# Tuning a nanobody against dihydrofolate reductase

The target is dihydrofolate reductase, the enzyme that reduces dihydrofolate to tetrahydrofolate.

Target sequence: MAVSLIAALDENFAIGRKGQLPWHLPDDLRWFKELTLGKYVLMGYNTALAIGKALPGRTNLVLSRRHEAPFPGQVTVRSIEEARARADGTGLMVVGGGQVYAEALPVAQRLYLTWVNAAVDGADTFFPGVHFSDWTEVSRTHHKADADHAYDFDMVEYIRTA

Starting nanobody (VHH): EVQLVESGGGLVQPGGSLTLSCAASGSISPFSYMAWYRQAPGKKRELVAGIRGGGSADYADSVKGRFTISRDNAKNSVYLQMNSLRAEDTAVYYCAVALGIYEPEKHWGQGTLVTVSS

Here is the predicted structure of the unmutated complex.
């Protein structure tokens, strides 16, 4: 059963600040949508709050000990193992935050990482350290900053080597 | 549905200042991204400045040091202080909001014209 992580991070592995993304990159968010549509998405409670609704066209799982998820259309699960079981054959996409990424990384088979050319001040949430010798890069697309994007970024897919 | 209303545009001489304001009429999440874009005649609309609910901001290189974006979450409003204005700042300025952290699509205001002319 495939577990994938999808994240955007800067050169210091920063992914968030005070429950928010440190950037606004619409074309990266379109890539996120393309990769996650029709799949199960797994997130922490604070990420679920920051999204503000269930993501349409995806099954929204929130990793939490709480009885209910923040919004209608989100469903709590108590563990990554429960999330994997529910995703049975469809694929599980882990969408944040830092703790959920850290818990999921050991069992992940794919990473979809967007490397943002930034150094975020005051970041408080980070992607876990990755031993990249265990991973093979399978694609990379460079996106220049433009009229709608304040930063350059690379959208990169990795698969676990063994 | 959110509606965005810009104000504060006008005619100003080079070196002058203006403050643009934008008020949202709908519900705006503290996790939203609010921004100012501009479109000069014959050019594509471009980001000028954006700000997140926690107060962190990005600026286009062409305006860094001259423009300051701020937001008032209680009033669902975003502001652009424009100083040291130049002829190349002449454009229609648009307020925009993306309503959540994974939302690629923005809601747009109707725009307010800024003309910098001697």
């Amino acid at each position: 059963m495939a577990v994938s992580l999808i994240a955007a991070l800067d050169e210091n592995f920063a992914i968030g600040r005070k429950g928010q993304l440190p950037w606004h990159l619409p074309d990266d968010l379109r890539w996120f949508k393309e990769l996650t549509l029709g799949k199960y998405v797994l997130m922490g409670y604070n990420t679920a709050l920051a999204i503000g609704k269930a993501l349409p066209g995806r099954t929204n799982l929130v990793l939490s000990r709480r009885h209910e998820a923040p919004f209608p259309g989100q469903v709590t699960v108590r563990s990554i193992e429960e999330a994997r079981a529910r995703a049975d054959g469809t694929g599980l996409m882990v969408v944040g935050g830092g703790q959920v990424y850290a818990e999921a990384l050991p069992v992940a088979q794919r990473l979809y990482l967007t490397w943002v050319n930034a150094a975020v001040d005051g970041a408080d949430t980070f992607f876990p350290g990755v031993h990249f010798s265990d991973w093979t890069e399978v694609s990379r697309t460079h996106h220049k900053a433009d009229a709608d994007h304040a930063y350059d970024f690379d959208m990169v897919e990795y698969i676990r080597t063994a | 549905e959110v509606q965005l209303v810009e104000s504060g545009g006008g005619l100003v001489q080079p070196g002058g200042s203006l403050t643009l304001s934008c008020a949202a009429s709908g519900s705006i999440s503290p996790f939203s991204y609010m921004a100012w874009y501009r479109q000069a005649p014959g050019k594509k609309r471009e980001l000028v400045a954006g700000i997140r609910g926690g107060g962190s901001a990005d600026y286009a290189d062409s305006v860094k040091g001259r423009f300051t974006i701020s937001r008032d979450n209680a009033k669902n409003s975003v502001y652009l202080q424009m100083n040291s204005l130049r002829a190349e700042d002449t454009a229609v300025y648009y307020c925009a909001v993306a309503l959540g952290i994974y939302e690629p699509e923005k809601h747009w205001g109707q725009g307010t014209l800024v003309t910098v002319s001697s």

The target site includes a loop from Arg17 to His24, hydrophobic helix residues such as Leu29, Phe32 and Ile51, and another loop from Ala147 to Tyr151. Numbering is sequential along each chain and follows no antibody scheme.

All structures and binding outcomes here are computer predictions, not measurements. Each variant is compared with the baseline, the best design so far.

## 1. I101F

Would you expect I101F to destabilise the complex?

Result: No, it is predicted to stabilise it. In the binder's CDR3, Phe101 keeps isoleucine's contacts with target Leu21, Ala50 and Ile51 and also reaches Gln20. The larger ring probably fills this mostly hydrophobic space better. I101F joins the baseline.

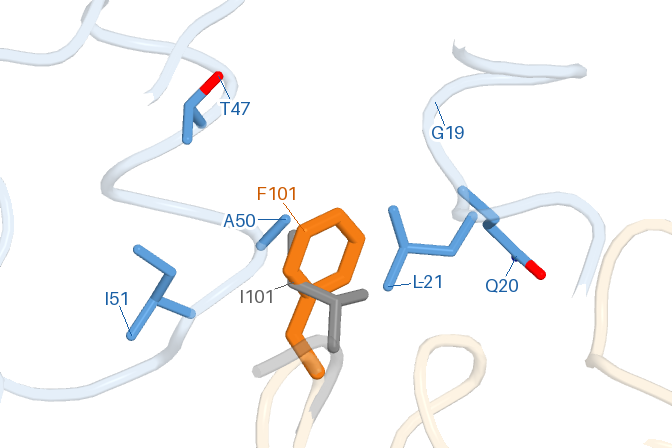
I101F, with the old side chain gray, the new one orange, and target residues including Gln20, Leu21 and Ile51 blue. These views use one predicted model apiece and draw its polar contacts as dashes; some don't hold up in repeat predictions, and the text doesn't count them.

## 2. Y102W and K106Y

Is binding better after Y102W and K106Y, or not?

Result: Predicted binding is far worse. In the baseline's CDR3, Tyr102 lies among hydrophobic target residues and Lys106 forms a salt bridge with target Asp148. The variant cannot be placed reliably, so neither mutation can be singled out. Both are dropped.

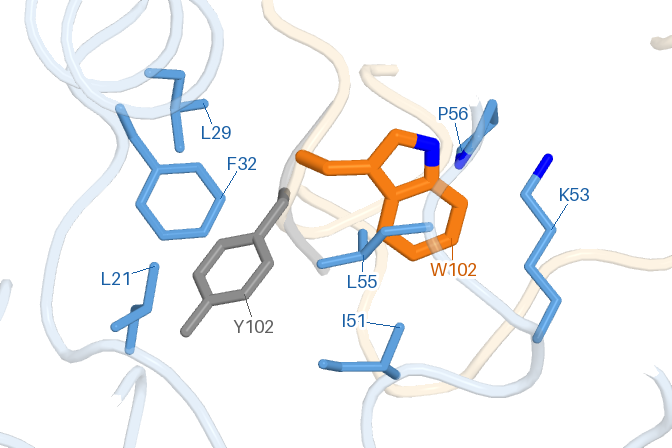
Y102W beside target Leu21, Phe32, Ile51 and Leu55.

## 3. Y33P and Y59W

After Y33P and Y59W, does the binder attach better?

Result: No, it is expected to attach far less well. Before mutation, Tyr33 in CDR1 rests against target His24, while Tyr59 in CDR2 only grazes target Ala150. Proline might distort the backbone, but the variant's position is too uncertain to tell. The baseline stands.

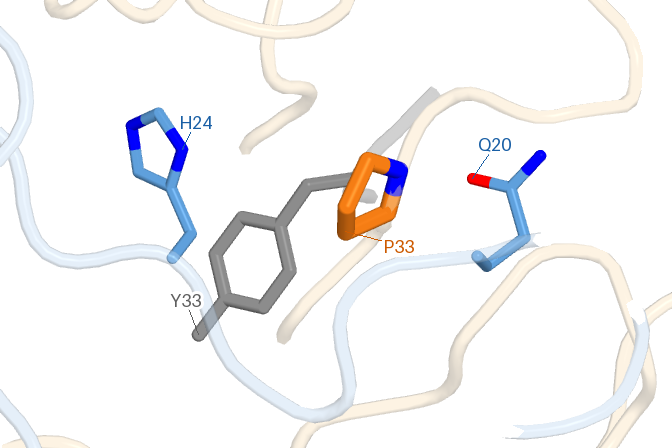
Y33P beside target Gln20 and His24.

## 4. Y102W

Does Y102W alone strengthen or weaken the complex?

Result: It greatly weakens the modelled complex. Binder Tyr102 contacts target Leu21, Leu29, Phe32, Ile51 and Leu55 and hydrogen-bonds to the Val95 backbone. Tryptophan keeps only Ile51 and Leu55 and adds Lys53, suggesting that it is too bulky to sit where tyrosine does. It is discarded.

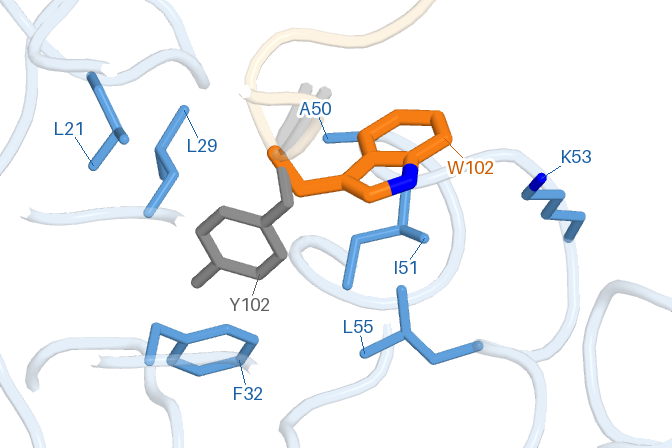
Y102W among target Leu29, Phe32, Ile51 and Lys53.

## 5. F31N and Y33H

Would you expect F31N and Y33H to destabilise the complex?

Result: No, predicted stability stays about the same. In CDR1, Phe31 touches target Gln20 and Ala50, whereas Asn31 keeps Ala50 and hydrogen-bonds to its backbone. Binder His33, like tyrosine, meets target His24. Losses elsewhere, including binder Asp58's hydrogen bond to target Tyr151, may offset the new bond. The baseline is unchanged.

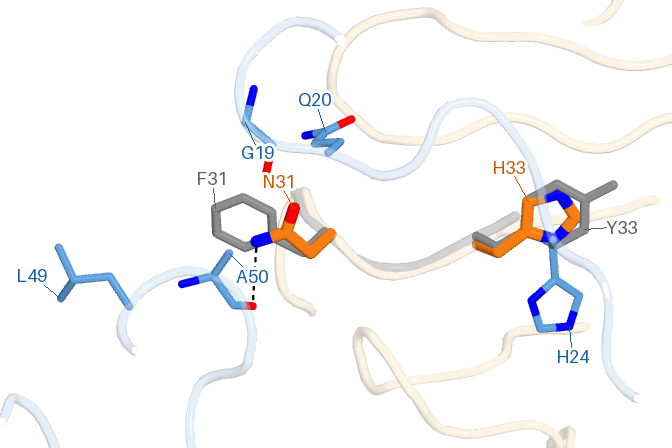
F31N and Y33H near target Gln20, His24 and Ala50.

## 6. G54S and P104D

Is binding better after G54S and P104D?

Result: No, computed binding is much worse. In the baseline, the backbone of CDR2's Gly54 hydrogen-bonds to target Gln20, and CDR3's Pro104 nestles against target Pro26, Leu29 and Arg30. Aspartate may suit that largely nonpolar contact poorly, but no dependable structure emerges to separate the mutations. Neither is kept.

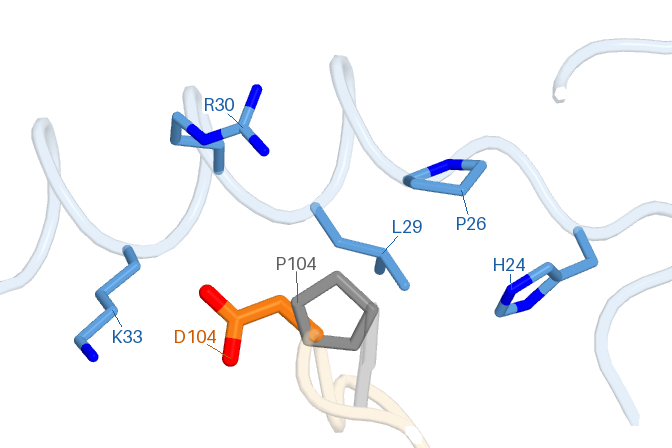
P104D beside target Pro26, Leu29 and Arg30.

## 7. A98Y and P104Y

With A98Y and P104Y, does the binder attach better than before?

Result: No, predicted attachment is far poorer. In CDR3, tyrosines replace Ala98, which just brushes target His24, and Pro104, which sits against a target helix. Either ring could crowd the interface, although the new contacts cannot be established. The baseline stays.

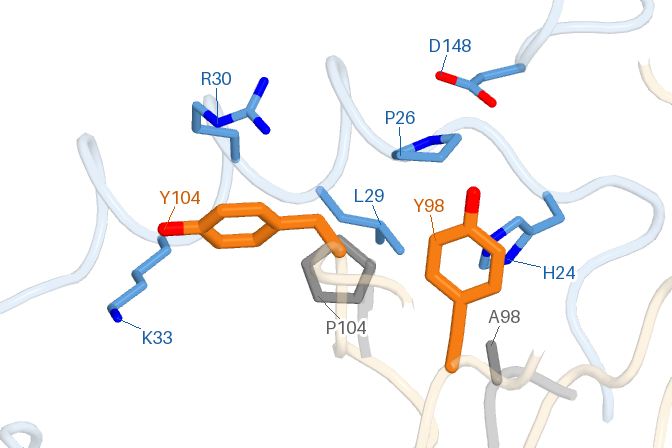
A98Y and P104Y near target His24, Pro26, Arg30 and Asp148.

## 8. F31K and Y102M

Do F31K and Y102M strengthen or weaken the complex?

Result: They are predicted to strengthen it greatly. Binder Lys31 keeps phenylalanine's contact with target Ala50, loses Gln20 and hydrogen-bonds to the Gly19 backbone. Binder Met102 retains target Leu29, Phe32 and Ile51 while giving up Leu21, Leu55 and the bond to Val95.

Flexible methionine may fit this hydrophobic patch more comfortably than a rigid ring, but the credit belongs to the pair. Both join the baseline.

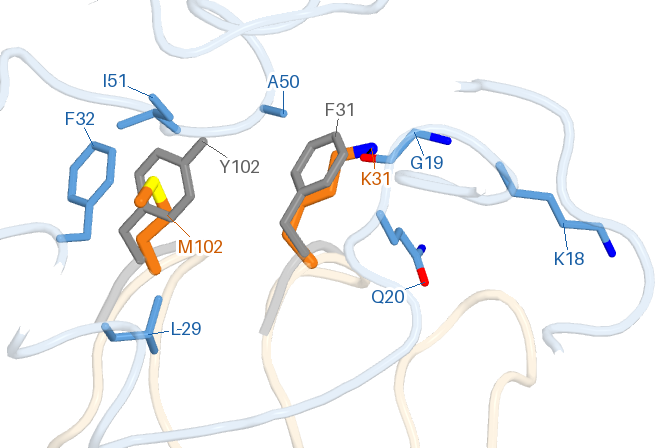
F31K and Y102M with target Gly19, Leu29, Phe32 and Ala50.

## 9. F101H

Would you expect F101H to destabilise the complex?

Result: Yes, the prediction is a large loss of stability. Binder His101 still touches target Gln20, Leu21 and Ala50, but loses Ile51, and the binder shifts. A smaller, more polar ring probably matches these hydrophobic neighbours less well. Phe101 stays.

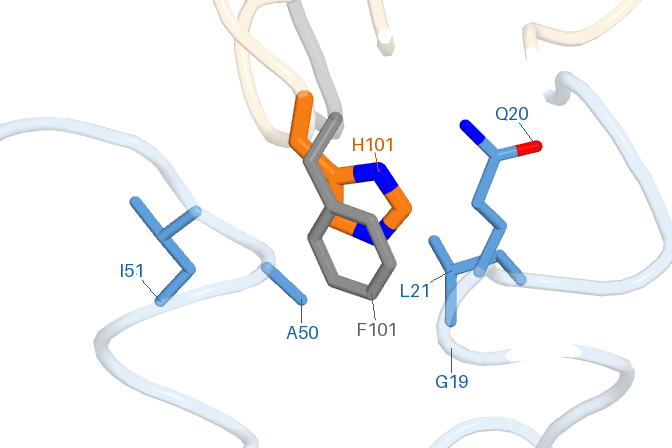
F101H beside target Leu21, Ala50 and Ile51.

## 10. R52A and E105P

Is binding better after R52A and E105P, or not?

Result: It is predicted to be far worse. The baseline's Arg52, in CDR2, hydrogen-bonds to the backbone of target Leu21 and Trp23, and its Glu105, in CDR3, forms a salt bridge with target Arg30. Neither replacement side chain can make those bonds, and proline also constrains the loop. No reliable arrangement emerges, and the pair is dropped.

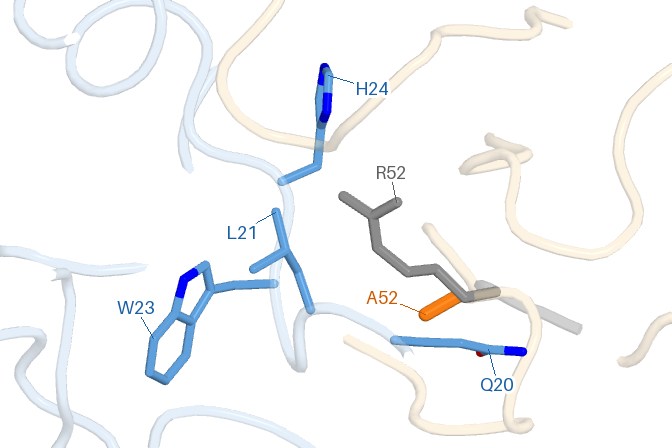
R52A, overlaid on the baseline's pose, near target Gln20, Leu21 and Trp23.

## 11. M102W

After M102W, does the binder attach better?

Result: No, modelled attachment is much weaker. Unlike Met102, binder Trp102 misses target Leu29 and Phe32, lying against Ile51, Lys53 and Leu55. Hydrogen bonds to target Gly19, Gln20 and Asp148 also disappear. Again, tryptophan seems too large, and Met102 stays.

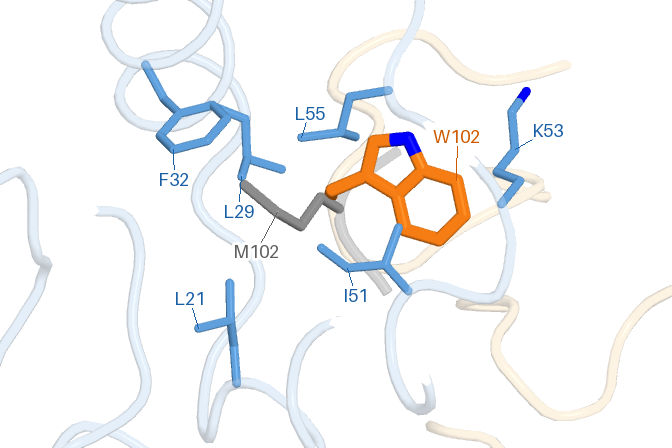
M102W among target Leu29, Phe32, Lys53 and Leu55.

## 12. F101I and K106D

Do F101I and K106D strengthen or weaken the complex?

Result: They sharply weaken the predicted complex. F101I undoes an earlier gain. K106D removes a lysine that bonds with target His24 and Asp148, and may set one negative charge against another. With the binder's placement unresolved, each mutation's share is unknown. Neither is kept.

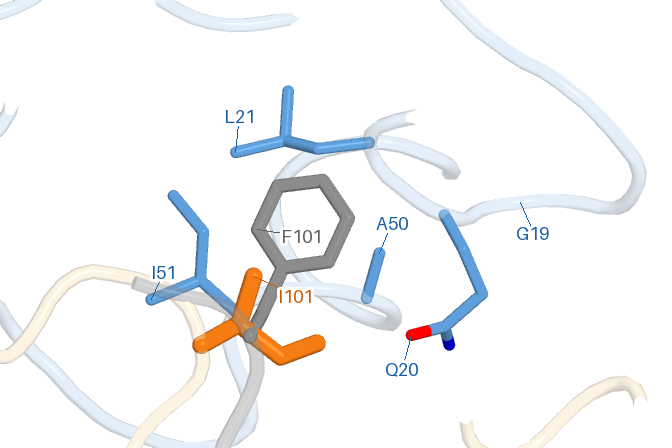
F101I beside target Gln20, Leu21 and Ile51.

## 13. R52A and K106Y

Would you expect R52A and K106Y to destabilise the complex?

Result: No, the computed complex is more stable. Binder Ala52 trades arginine's contacts with target Gln20, Leu21 and Trp23 for a nonpolar contact with Pro22. Binder Tyr106 loses lysine's hydrogen bond and salt bridge but leans on target His24. Elsewhere, binder Tyr33 reaches target Trp23, and binder Pro104 gains a backbone hydrogen bond to target His24.

A closer fit along this loop may outweigh the lost polar bonds. Both mutations appear earlier in poor variants, which suggests that their partners there were the problem. Both join the baseline.

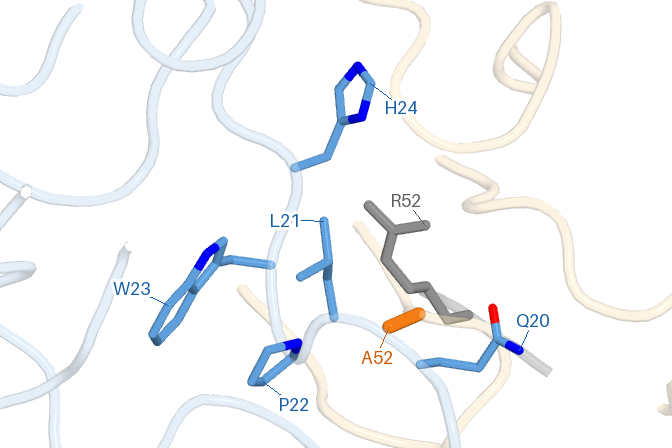
R52A beside target Leu21, Pro22 and Trp23.

## 14. G54A

Is binding better after G54A?

Result: No, predicted binding is far worse. The backbone hydrogen bond from binder position 54 moves from target Arg17 to Gln20, and alanine touches Lys18. Binder Ala52 loses target Pro22, but other contacts form, so contacts alone do not explain the drop. The CDR2 turn may need glycine's flexibility. Gly54 stays.

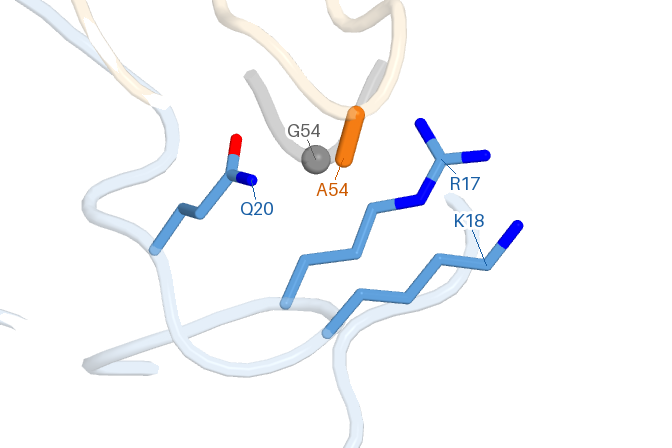
G54A beside target Arg17, Lys18 and Gln20.

## 15. P104W

With P104W, does the binder attach better than before?

Result: No, it is expected to attach less well. Binder Trp104 keeps proline's contacts with target Pro26, Leu29 and Arg30 and adds Lys33, but loses the backbone bond to His24. Binder Glu105 also loses its salt bridge. Compact proline probably holds CDR3 in a more suitable shape, and it stays.

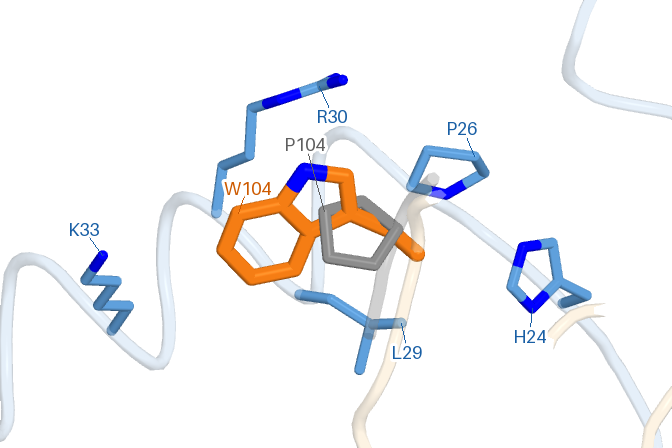
P104W near target His24, Pro26, Arg30 and Lys33.

## 16. D58R and F101R

Do D58R and F101R strengthen or weaken the complex?

Result: They greatly weaken the modelled complex. In CDR2, Arg58 swaps aspartate's hydrogen bond to target Tyr151 for one to the Ala150 backbone. Binder Arg101 keeps target Leu21 and Ala50 but loses Gln20 and Ile51. The framework's original contacts with target Ala147 and Asp148 also break. Charge in a hydrophobic space and disruption at the second loop could both contribute. Neither mutation is kept.

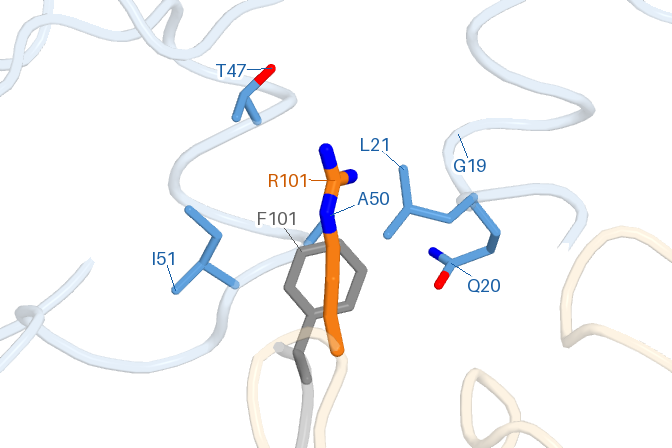
F101R beside target Gln20, Leu21, Ala50 and Ile51.

## What this target wants from a binder

The best design is variant 13, which carries F31K, R52A, I101F, Y102M and K106Y. It is predicted to bind far better than the start, with a confidently modelled interface.

Final sequence: EVQLVESGGGLVQPGGSLTLSCAASGSISPKSYMAWYRQAPGKKRELVAGIAGGGSADYADSVKGRFTISRDNAKNSVYLQMNSLRAEDTAVYYCAVALGFMEPEYHWGQGTLVTVSS

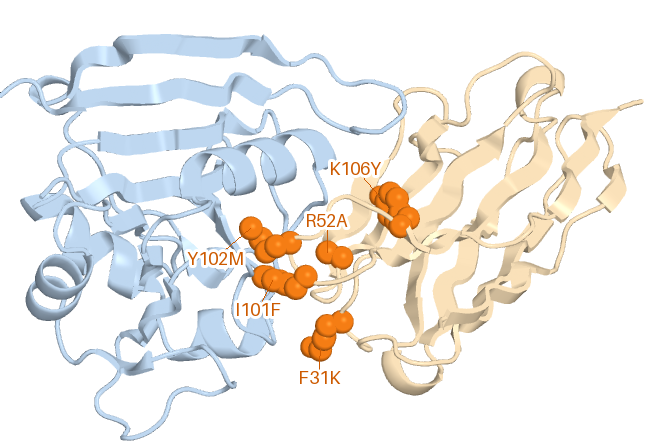
The whole final complex, with the target pale blue, the binder pale orange, and side chains that differ from the start as orange spheres.

The predictions favour a hydrophobic CDR3 tip of the appropriate size: Phe101 against target Leu21, Ala50 and Ile51, and flexible Met102 against target Leu29 and Phe32. Compact Pro104 follows, flanked by binder Glu103 and Glu105, which pair with target Lys53 and Arg30.

Along the target's Arg17 to His24 loop, the favoured binder has small residues at 52 and 54, aromatics at 33 and 106, and lysine at 31. The gains involving 31, 52, 102 and 106 come only from paired mutations. Binder Asp58 and framework residues Tyr37, Glu46 and Leu47 hold the target's second loop.

The predictions argue against histidine at binder position 101, tryptophan at 102 or 104, and even alanine in place of Gly54. Paired mutations also cast doubt on arginine at 58 or 101, aspartate at 104 or 106, and proline at 33 or 105.